Our target was a DUF2383 domain-containing protein from Bacillota. The site was a largely helical surface, with a short loop and a mix of charged and hydrophobic side chains.

Here is the target sequence: MYIMQKETVVITLNEFLEGNYMAVHAYERYIEQVEDPKIKKGLQTIQQDHKQHALKIAEQIQNLGGVAVDGVGLAGTISEWFQKIKGDQKTEEVLQAALKGEEKGIESTEKLVRGDLDERSLELVRWVLNEDRRHIKQLKQLKQLLH

And here is the 84-residue minibinder we began with: MEAPEEIRKRLDEIFGSEEELYKRAEKLKDRYSDEAIDLMIKRGLRKYRDMDDEELLELVENMPFFSFGGSLILQYLPVSKENE

Modelled complex:
């Protein structure tokens, strides 16, 4: 039986969208744990980027005729569970966790999208990945404020 | 930190059985072919079940931004407060 290529693209984009929602929830946690206003603001800026990326991915899914995954259900459930596992973190640990999360998110997305996207969806994914690489630079700069 | 078997048990609780996922996917049959639904379910379950213990521990420790797949089906979970 033959699956339509369009359906495969939507499935892949929804997995990418879920990852961005996971990031939004993770940054909510990180922001709550950080008292330094400069570092908190830096984390808030990155969280807003992930929110905007999620909106763009959802729009592309809709343009392809698919149903975009909701960021409240599954992502919220998993995020609450991860919070229980990790517990409270100091600011340096928060920044390191965010840095690792961004690095692993890029790796996971690159594996996810190998060769099965249409041109417009691939351009969107590449743009988001470049923004995520910029987040890594921003997080390293925030770490320097700690010494 | 939870042992790998505890992590797998928790993920199994979140995703449910394959049978339960197909039941939940009934709501998607007007938007997706049966083949697409089958791919969503199989691909989602395969992601964490195919990881060895070390990969799984690394994922949980370092990867708040990962995608499990099958999430589209799971968003049709009951929205009652008992299930949140």
């Amino acid at each position: 039986m033959y699956i339509m290529q369009k359906e495969t693209v939507v499935i892949t984009l929804n997995e990418f969208l879920e990852g961005n929602y996971m990031a939004v929830h993770a940054y909510e946690r990180y922001i709550e744990q950080v008292e330094d206003p400069k570092i908190k603001k830096g984390l808030q800026t990155i969280q807003q980027d992930h929110k905007q990326h999620a909106l763009k991915i959802a729009e592309q899914i809709q343009n392809l005729g698919g149903v975009a995954v909701d960021g409240v259900g599954l992502a919220g459930t998993i995020s609450e569970w991860f919070q229980k596992i990790k517990g409270d973190q100091k600011t340096e640990e928060v920044l390191q966790a965010a840095l690792k999360g961004e690095e692993k998110g890029i790796e996971s997305t690159e594996k996810l999208v190998r060769g099965d996207l249409d041109e417009r969806s691939l351009e969107l994914v590449r743009w988001v990945l470049n923004e995520d690489r910029r987040h890594i630079k921003q997080l390293k700069q925030l770490k320097q404020l700690l010494h | 930190m939870e042992a790998p078997e505890e992590i797998r048990k928790r993920l199994d609780e979140i995703f449910g059985s394959e049978e339960e996922l197909y039941k939940r996917a009934e709501k998607l049959k007007d938007r997706y072919s049966d083949e697409a639904i089958d791919l969503m379910i199989k691909r989602g379950l395969r992601k964490y079940r195919d990881m060895d213990d070390e990969e799984l521990l690394e994922l949980v420790e370092n990867m708040p931004f990962f995608s499990f797949g099958g999430s589209l089906i799971l968003q049709y979970l009951p929205v009652s407060k008992e299930n949140e």

Every structure and every change in binding that follows was predicted by computer, and none was measured. Each step mutated the working design, meaning the best binder up to that point.

## Step 1: Y32L/R43E/E58A/L72G

Binder Tyr32 lay against the target's Val10 and Val67, hydrogen-bonding to the latter's backbone. Arg43 and Glu58 formed salt bridges with target Glu15 and Lys104, respectively, and Leu72 touched target Val67 and Val69. These mutations rendered the binder far less potent in the prediction. No reliable binding arrangement emerged, perhaps because charge pairing and hydrophobic contact were stripped away together.

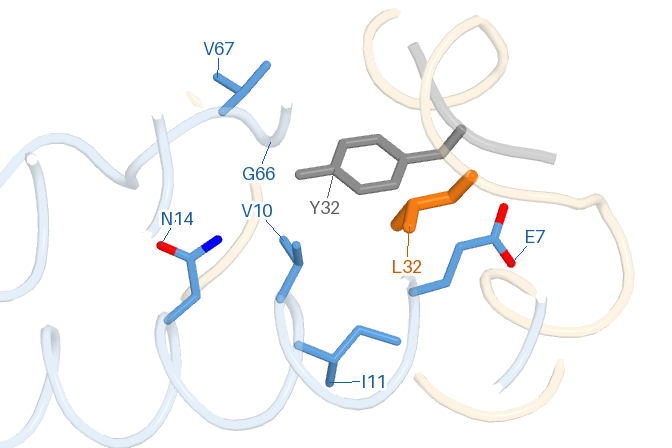
Y32L near target Val10 and Val67, with the old side chain in gray, the new one in orange and target residues in blue. Only one of the repeated predictions is pictured each time, with dashes for its possible hydrogen bonds; the description keeps to bonds found in a majority of the models.

## Step 2: I7M/Y32F

Binder Ile7 rested on target Trp81, while Tyr32 made that backbone hydrogen bond. The pair of mutations severely compromised predicted affinity, leaving the complex uncertain. Phenylalanine lacks tyrosine's hydroxyl, which may have mattered here, but we can't separate its effect from the methionine's.

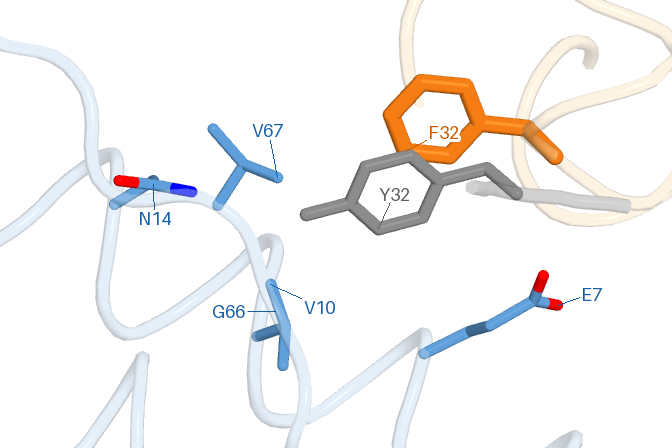
Y32F beside target Glu7, Val10 and Val67.

## Step 3: E35R/A36V/P64W/F68Y

Binder Glu35 grazed target Ile3, while Ala36, Pro64 and Phe68 met target Glu7, Ala26 and Ile78, respectively. Applied together, the mutations yielded a much looser binder in the model. It found no dependable position, possibly because every replacement added bulk.

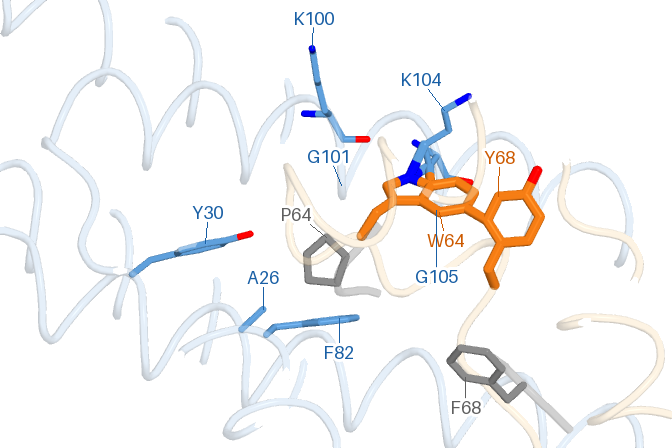
P64W and F68Y, with target Ala26, Tyr30, Phe82 and Lys104.

## Step 4: A36G/M63P

Binder Ala36 sat against target Glu7, and Met63, in the binder's fifth helix, only brushed target Phe82 and Gly101. A36G/M63P was predicted to render the binder more potent, and this became the working design.

The binder shifted, settling Pro63 against target Ala26, Phe82 and Ile85, while Gly36 made little contact. Binder Tyr32 traded its backbone hydrogen bond for packing on target Glu7 and Ile11, and Arg43 reached target Leu112. Proline's compact, rigid ring plausibly suited that hydrophobic patch, though the glycine may also have allowed the move.

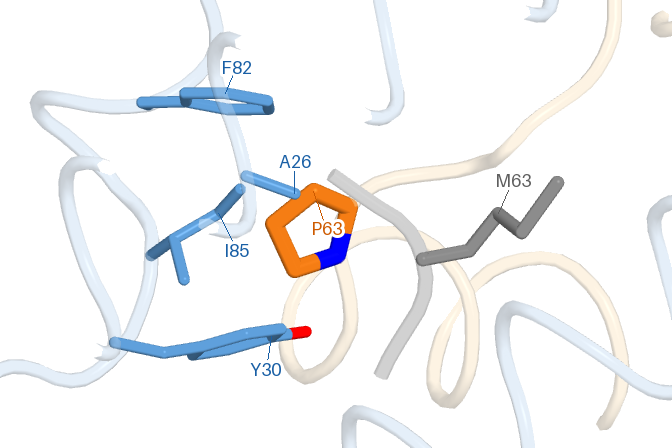
M63P near target Ala26, Phe82 and Ile85, with the old binder laid onto the new pose.

## Step 5: M40E/N62T

Met40, in the binder's third helix, covered target Ile11, and loop residue Asn62 skimmed target Ala97 and Lys100. The mutations sharply compromised computed affinity. No trustworthy structure resulted, but a charge placed against isoleucine's hydrocarbon side chain was a likely liability.

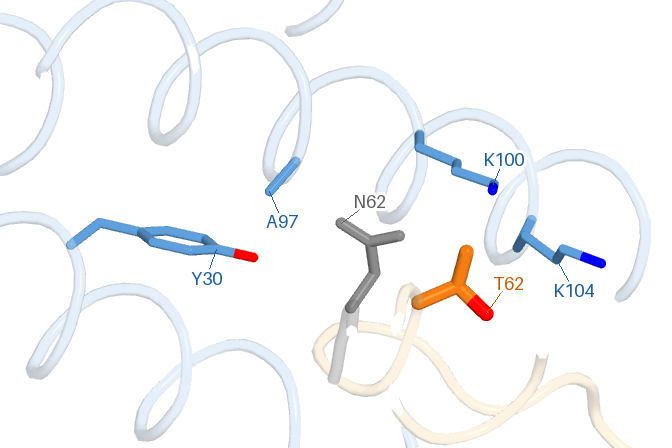
N62T near target Ala97, Lys100 and Lys104.

## Step 6: I7F/R10K/S33N/L72S

Binder Arg10 leaned on target Trp81, which Ile7 just reached. Ser33 hydrogen-bonded to target Glu7 through both backbone and side chain, and Leu72 nestled among target Asn14, Glu15, Glu18 and Val69. Changing all four yielded a far looser predicted binder, with no well-defined placement. Disturbing several separate footholds may have been too much.

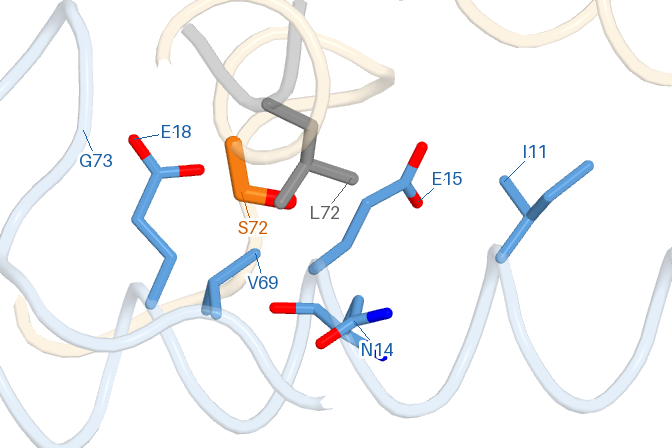
L72S among target Asn14, Glu15, Glu18 and Val69.

## Step 7: P63W/Q75V

Binder Pro63 occupied its hydrophobic patch, while Gln75, in the sixth helix, hydrogen-bonded to target Glu18 and touched target Val69 and Leu74. P63W/Q75V rendered the modelled binder less potent.

In a shifted complex, the tryptophan met target Met22 and Phe82 but missed Ala26 and Ile85, and the valine held no consistent contact. The large ring may have fitted poorly, and valine's side chain could not replace glutamine's hydrogen bond.

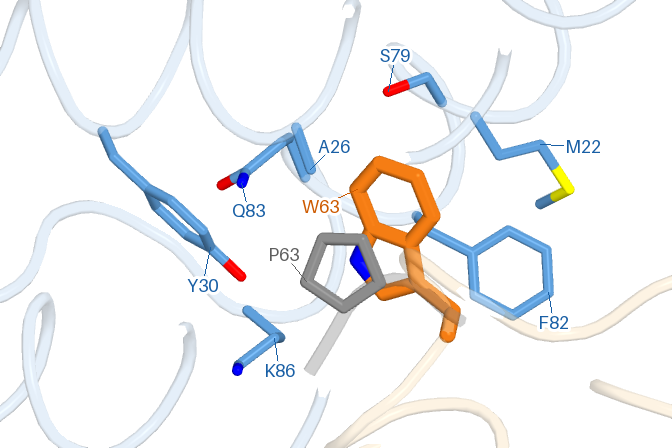
P63W with target Met22, Ala26 and Phe82.

## Step 8: M40V/F65S

Binder Met40 lay on target Ile11, and Phe65 tucked among target Ala23, Ala26, Tyr27, Gly101 and Glu102. These mutations badly compromised expected affinity, and the binder could not be placed reliably. Small residues such as alanine and glycine leave room on a helix for a ring, and serine probably left that room empty. The shorter valine may have added to the loss.

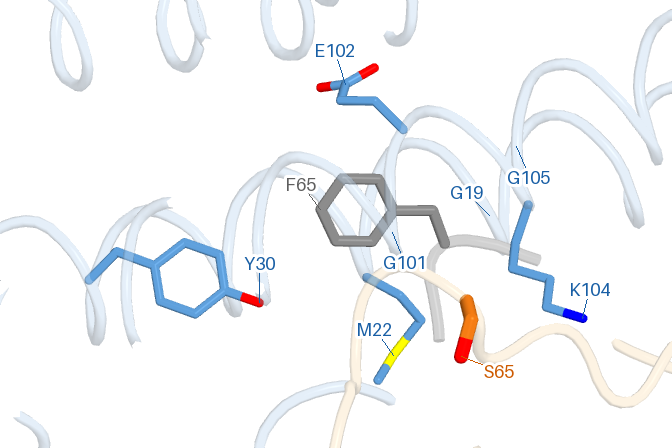
F65S near target Met22, Gly101 and Glu102.

## Step 9: L72N/Y76F

In the binder's sixth helix, Leu72 faced the mostly polar patch around target Glu15. Tyr76 touched target Val69 and hydrogen-bonded to target Asn14 and the Val67 backbone. L72N/Y76F yielded a binder predicted to be about equivalent to the working design, and it wasn't carried forward.

The phenylalanine had no lasting contact, but the asparagine hydrogen-bonded to the backbone of target Ile11 and, through its own backbone, to target Glu18. New polar contacts may have offset the lost ones.

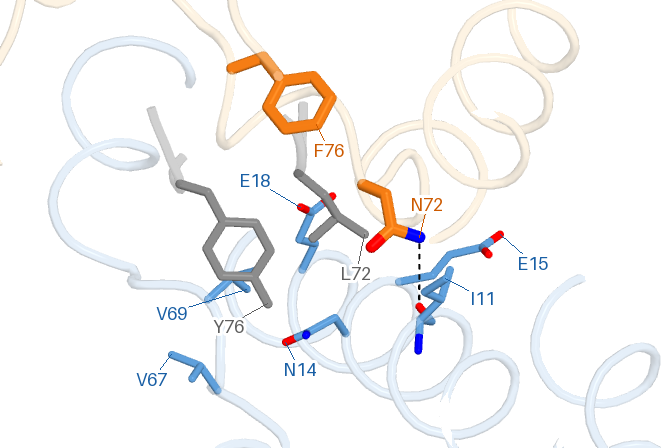
L72N and Y76F, with target Ile11, Asn14, Glu18 and Val69.

## Step 10: R43K/P63E

Binder Arg43 did three jobs: a salt bridge to target Glu15, a hydrogen bond to target Thr12 and packing against target Leu112. Pro63 still sat by target Phe82. The mutations rendered the binder less potent, by prediction.

Of arginine's partners, lysine kept only Glu15, and the new glutamate left the hydrophobic patch to touch target Lys104. Either arginine's longer, branched head or proline's nonpolar ring could have been missed.

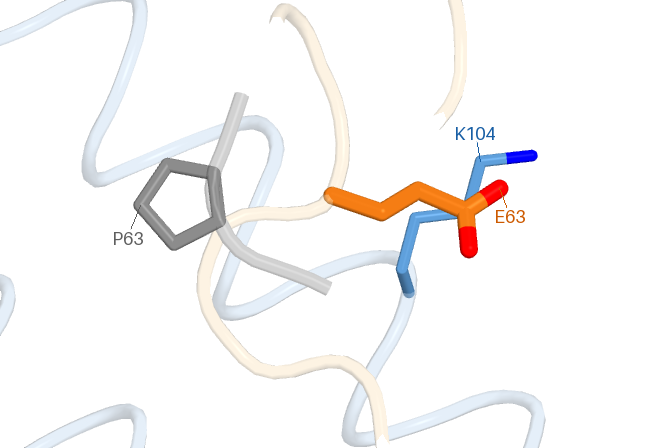
P63E and target Lys104, with the old binder laid onto the new pose.

## Step 11: S33Q/E35Q/S71D/E82S

The binder's loop serines, Ser33 and Ser71, hydrogen-bonded to target Glu7 and Glu18, while its Glu35 and Glu82 had no regular partners. The mutations greatly compromised modelled affinity, and no convincing complex formed. One plausible cause was repulsion between the new aspartate and target Glu18.

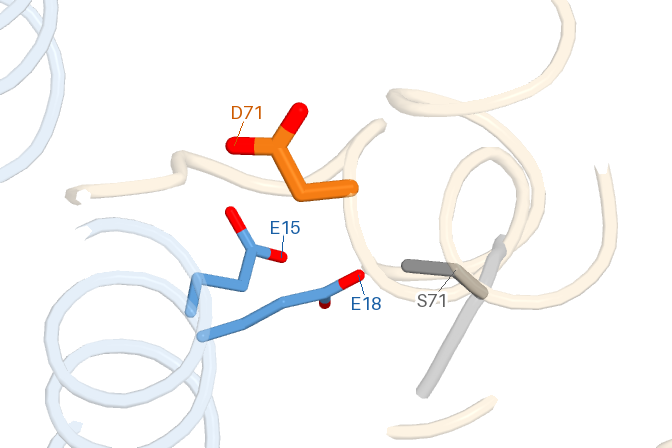
S71D near target Glu15 and Glu18, with the variant laid onto the earlier design's pose.

## Step 12: L39K/L72I

Binder Leu39 pressed on target Ile11, and Leu72 spanned target Asn14, Glu15, Glu18 and Val69. Applied to this binder, L39K/L72I yielded looser predicted binding.

The binder moved, with the lysine only skimming target Thr8 and Ile11, and the isoleucine losing both glutamates. A charge likely suited Ile11 poorly, and isoleucine's branching may have shortened its reach.

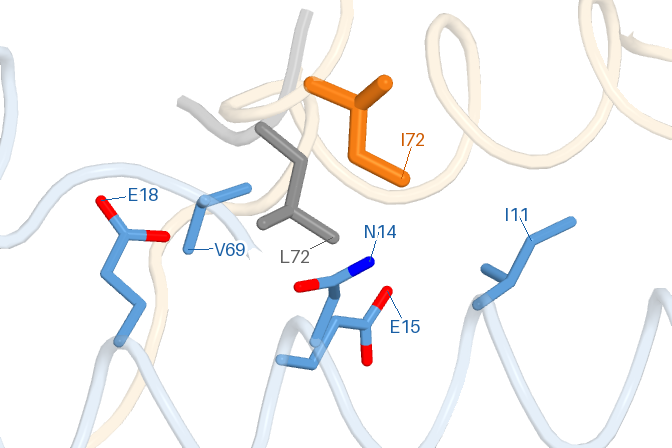
L72I beside target Asn14, Glu15, Glu18 and Val69.

## Step 13: R10Q/L59M/S67G/G69R

Binder Arg10 and Leu59 both touched target Trp81. Ser67 hydrogen-bonded to target Glu18 and lay against target Glu15, which Gly69 just grazed. This set rendered the binder much less potent in the calculation.

The new glycine lost serine's contacts, and binder Pro63 slid off target Ala26 and Ile85. Yet the glutamine hydrogen-bonded to target Trp81, the methionine found target Phe82, and the arginine formed a salt bridge with target Asp132. The contacts alone don't explain so large a drop.

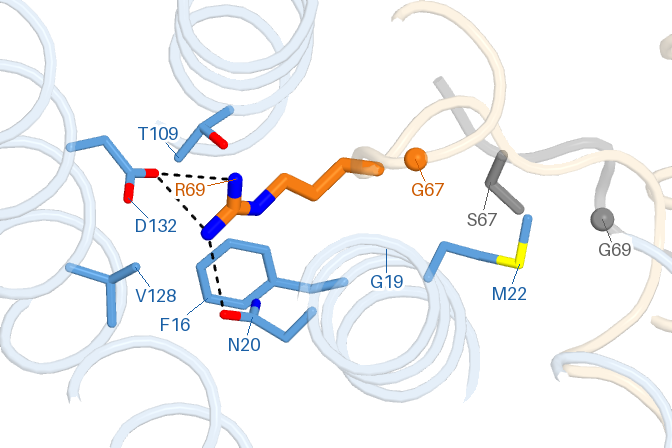
G69R and S67G near target Phe16, Gly19 and Asp132, with the old binder laid onto the new pose.

## Step 14: R43Y/V60G/P64F/S71H

Binder Arg43 and Ser71 engaged target Glu15 and Glu18, Val60 brushed target Trp81 and Lys84, and Pro64 rested on target Met22. The mutations heavily compromised predicted affinity.

The phenylalanine spread across target Met22, Ala26, Ile78 and Phe82, while the glycine touched little. Tyrosine offered target Glu15 a hydrogen bond in place of a salt bridge, and histidine lost the bond to target Glu18. Extra hydrophobic contact apparently couldn't compensate.

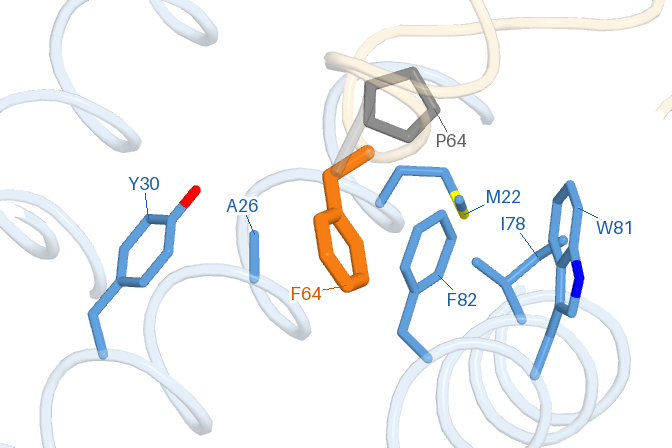
P64F among target Met22, Ala26, Ile78 and Phe82.

## Step 15: S33I/R43E

Binder Ser33 and Arg43 each held a target glutamate, Glu7 and Glu15. Mutating both yielded a binder expected to be far looser, with no clear docking position. That makes chemical sense, since isoleucine has no hydroxyl to offer, and a glutamate would probably repel Glu15.

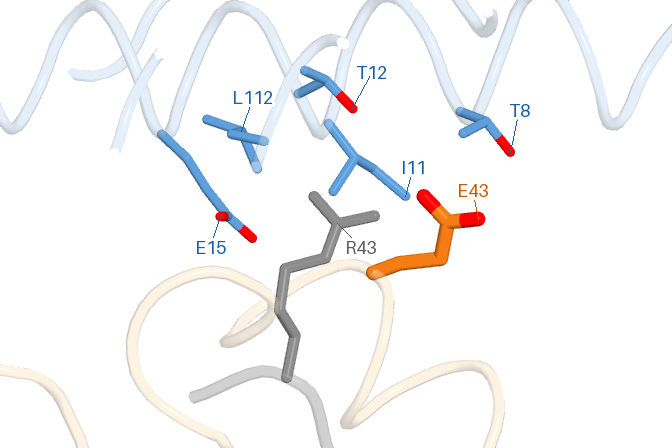
R43E near target Thr12, Glu15 and Leu112, with the variant laid onto the earlier design's pose.

## Step 16: R43Y/F65G/F68Y/L72F

Binder Arg43 and Leu72 both contacted target Glu15, Phe65 lay against target Ala26 and Gly101, and Phe68 lightly met target Glu18 and Met22. The mutations were predicted to render the binder far less potent. Its position was unresolved, though losing both a salt bridge and a well-packed ring seems a reasonable explanation.

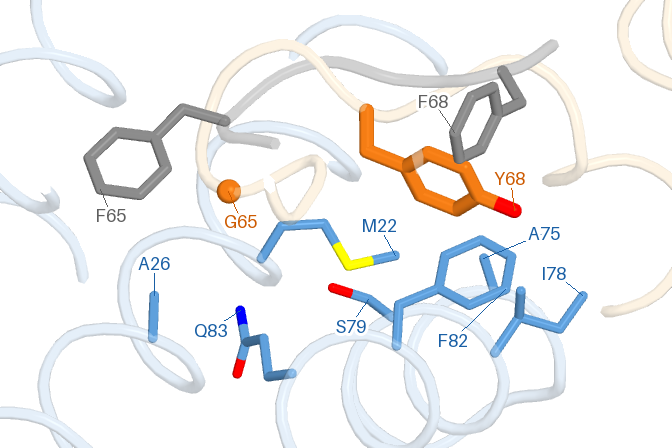
F65G and F68Y, with target Met22, Ala26, Ile78 and Phe82.

## Step 17: R31K/P64E/S67F/E82L

Binder Arg31 touched target Val67, Pro64 touched target Met22, and Ser67 hydrogen-bonded to target Glu18. Binder Glu82 had no stable contact. These mutations boosted predicted affinity, and all four entered the working design.

As the binder repositioned, its Glu64 formed a salt bridge with target Arg29 and a hydrogen bond with target His25. Its Phe67 nestled among target Glu18, Met22, Leu74, Thr77, Ile78 and Trp81, and its Glu55 paired with target Lys104. The new lysine and leucine made little or no contact. Charge pairing beside aromatic packing likely drove the gain, though neither mutation was tested alone.

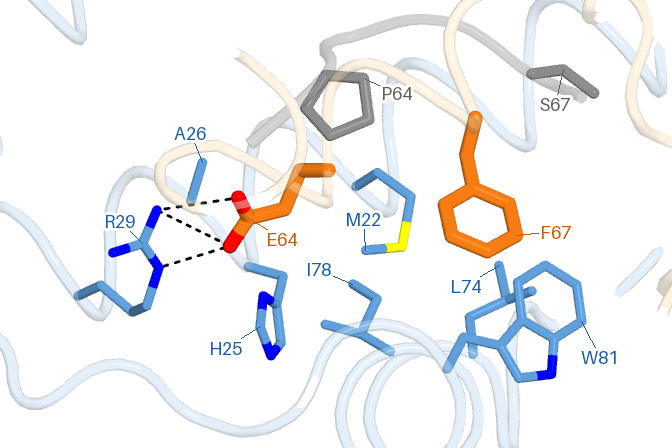
S67F and P64E, with target Met22, His25, Arg29, Ile78 and Trp81.

## Step 18: I14L/E64F/F66H/L74M

Binder Ile14, Phe66 and Leu74 clustered around target Trp81, with Phe66 also on target Phe82, while Glu64 held target His25 and Arg29. The mutations yielded a much looser binder in the prediction.

The new leucine kept target Trp81, but the histidine moved to target Lys104 and the methionine made only glancing contact. The phenylalanine settled near target Ala26 and Tyr30, without glutamate's polar bonds. Losing those bonds while thinning the hydrophobic cluster was probably costly.

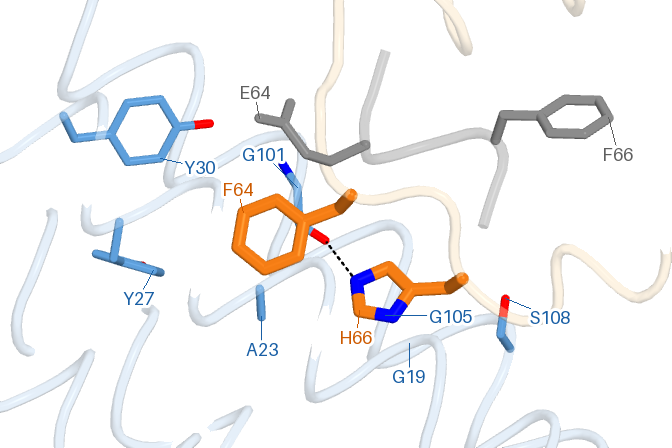
E64F and F66H, with target Ala23, Tyr27, Tyr30 and Gly101.

## What the predictions favored

The best design came from step 17 and carried R31K/A36G/M63P/P64E/S67F/E82L. Its interface was modelled with confidence, and its predicted binding was far better than the starting design's.

Here is its sequence: MEAPEEIRKRLDEIFGSEEELYKRAEKLKDKYSDEGIDLMIKRGLRKYRDMDDEELLELVENPEFFFFGGSLILQYLPVSKLNE

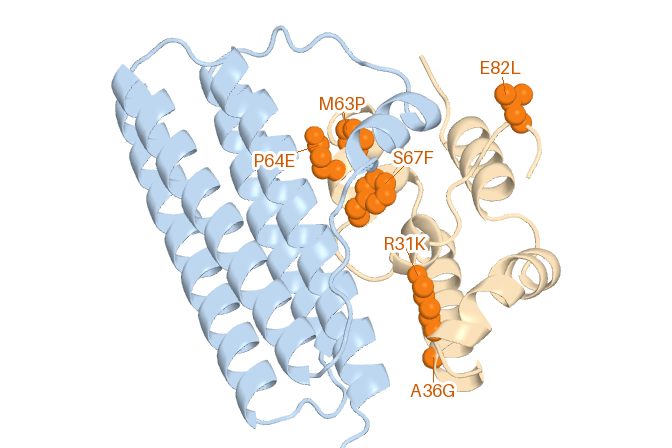
The whole final complex, with the target in pale blue, the binder in pale orange and side chains that differ from the start as orange spheres.

So what did this target want? Mutations always came in groups, so lessons about single positions remain inferences. The predictions favored a hydrophobic center, with a compact proline at binder position 63 and phenylalanines at 65 through 68. Together these covered target Met22, Ile78, Trp81, Phe82 and the surface around Gly101, while binder Arg10, Ile14 and Leu74 helped enclose the tryptophan. A second patch placed binder Tyr32, Leu39 and Met40 over target Ile11.

Around those patches, the predictions favored matched polar partners: binder Arg43 for target Glu15, Glu64 for target His25 and Arg29, Ser33 and Ser71 for target Glu7 and Glu18, and Glu55 and Glu58 for target Lys104 and Lys100. Binder position 72 kept leucine, although asparagine was tolerated alongside Y76F.

They disfavored variants that put charges against target Ile11, acids at binder positions 43 or 71, large aromatic rings at 63 or 64, or small residues at 65. The best predicted binding came from covering the target's hydrophobic surface while keeping its neighboring charges paired.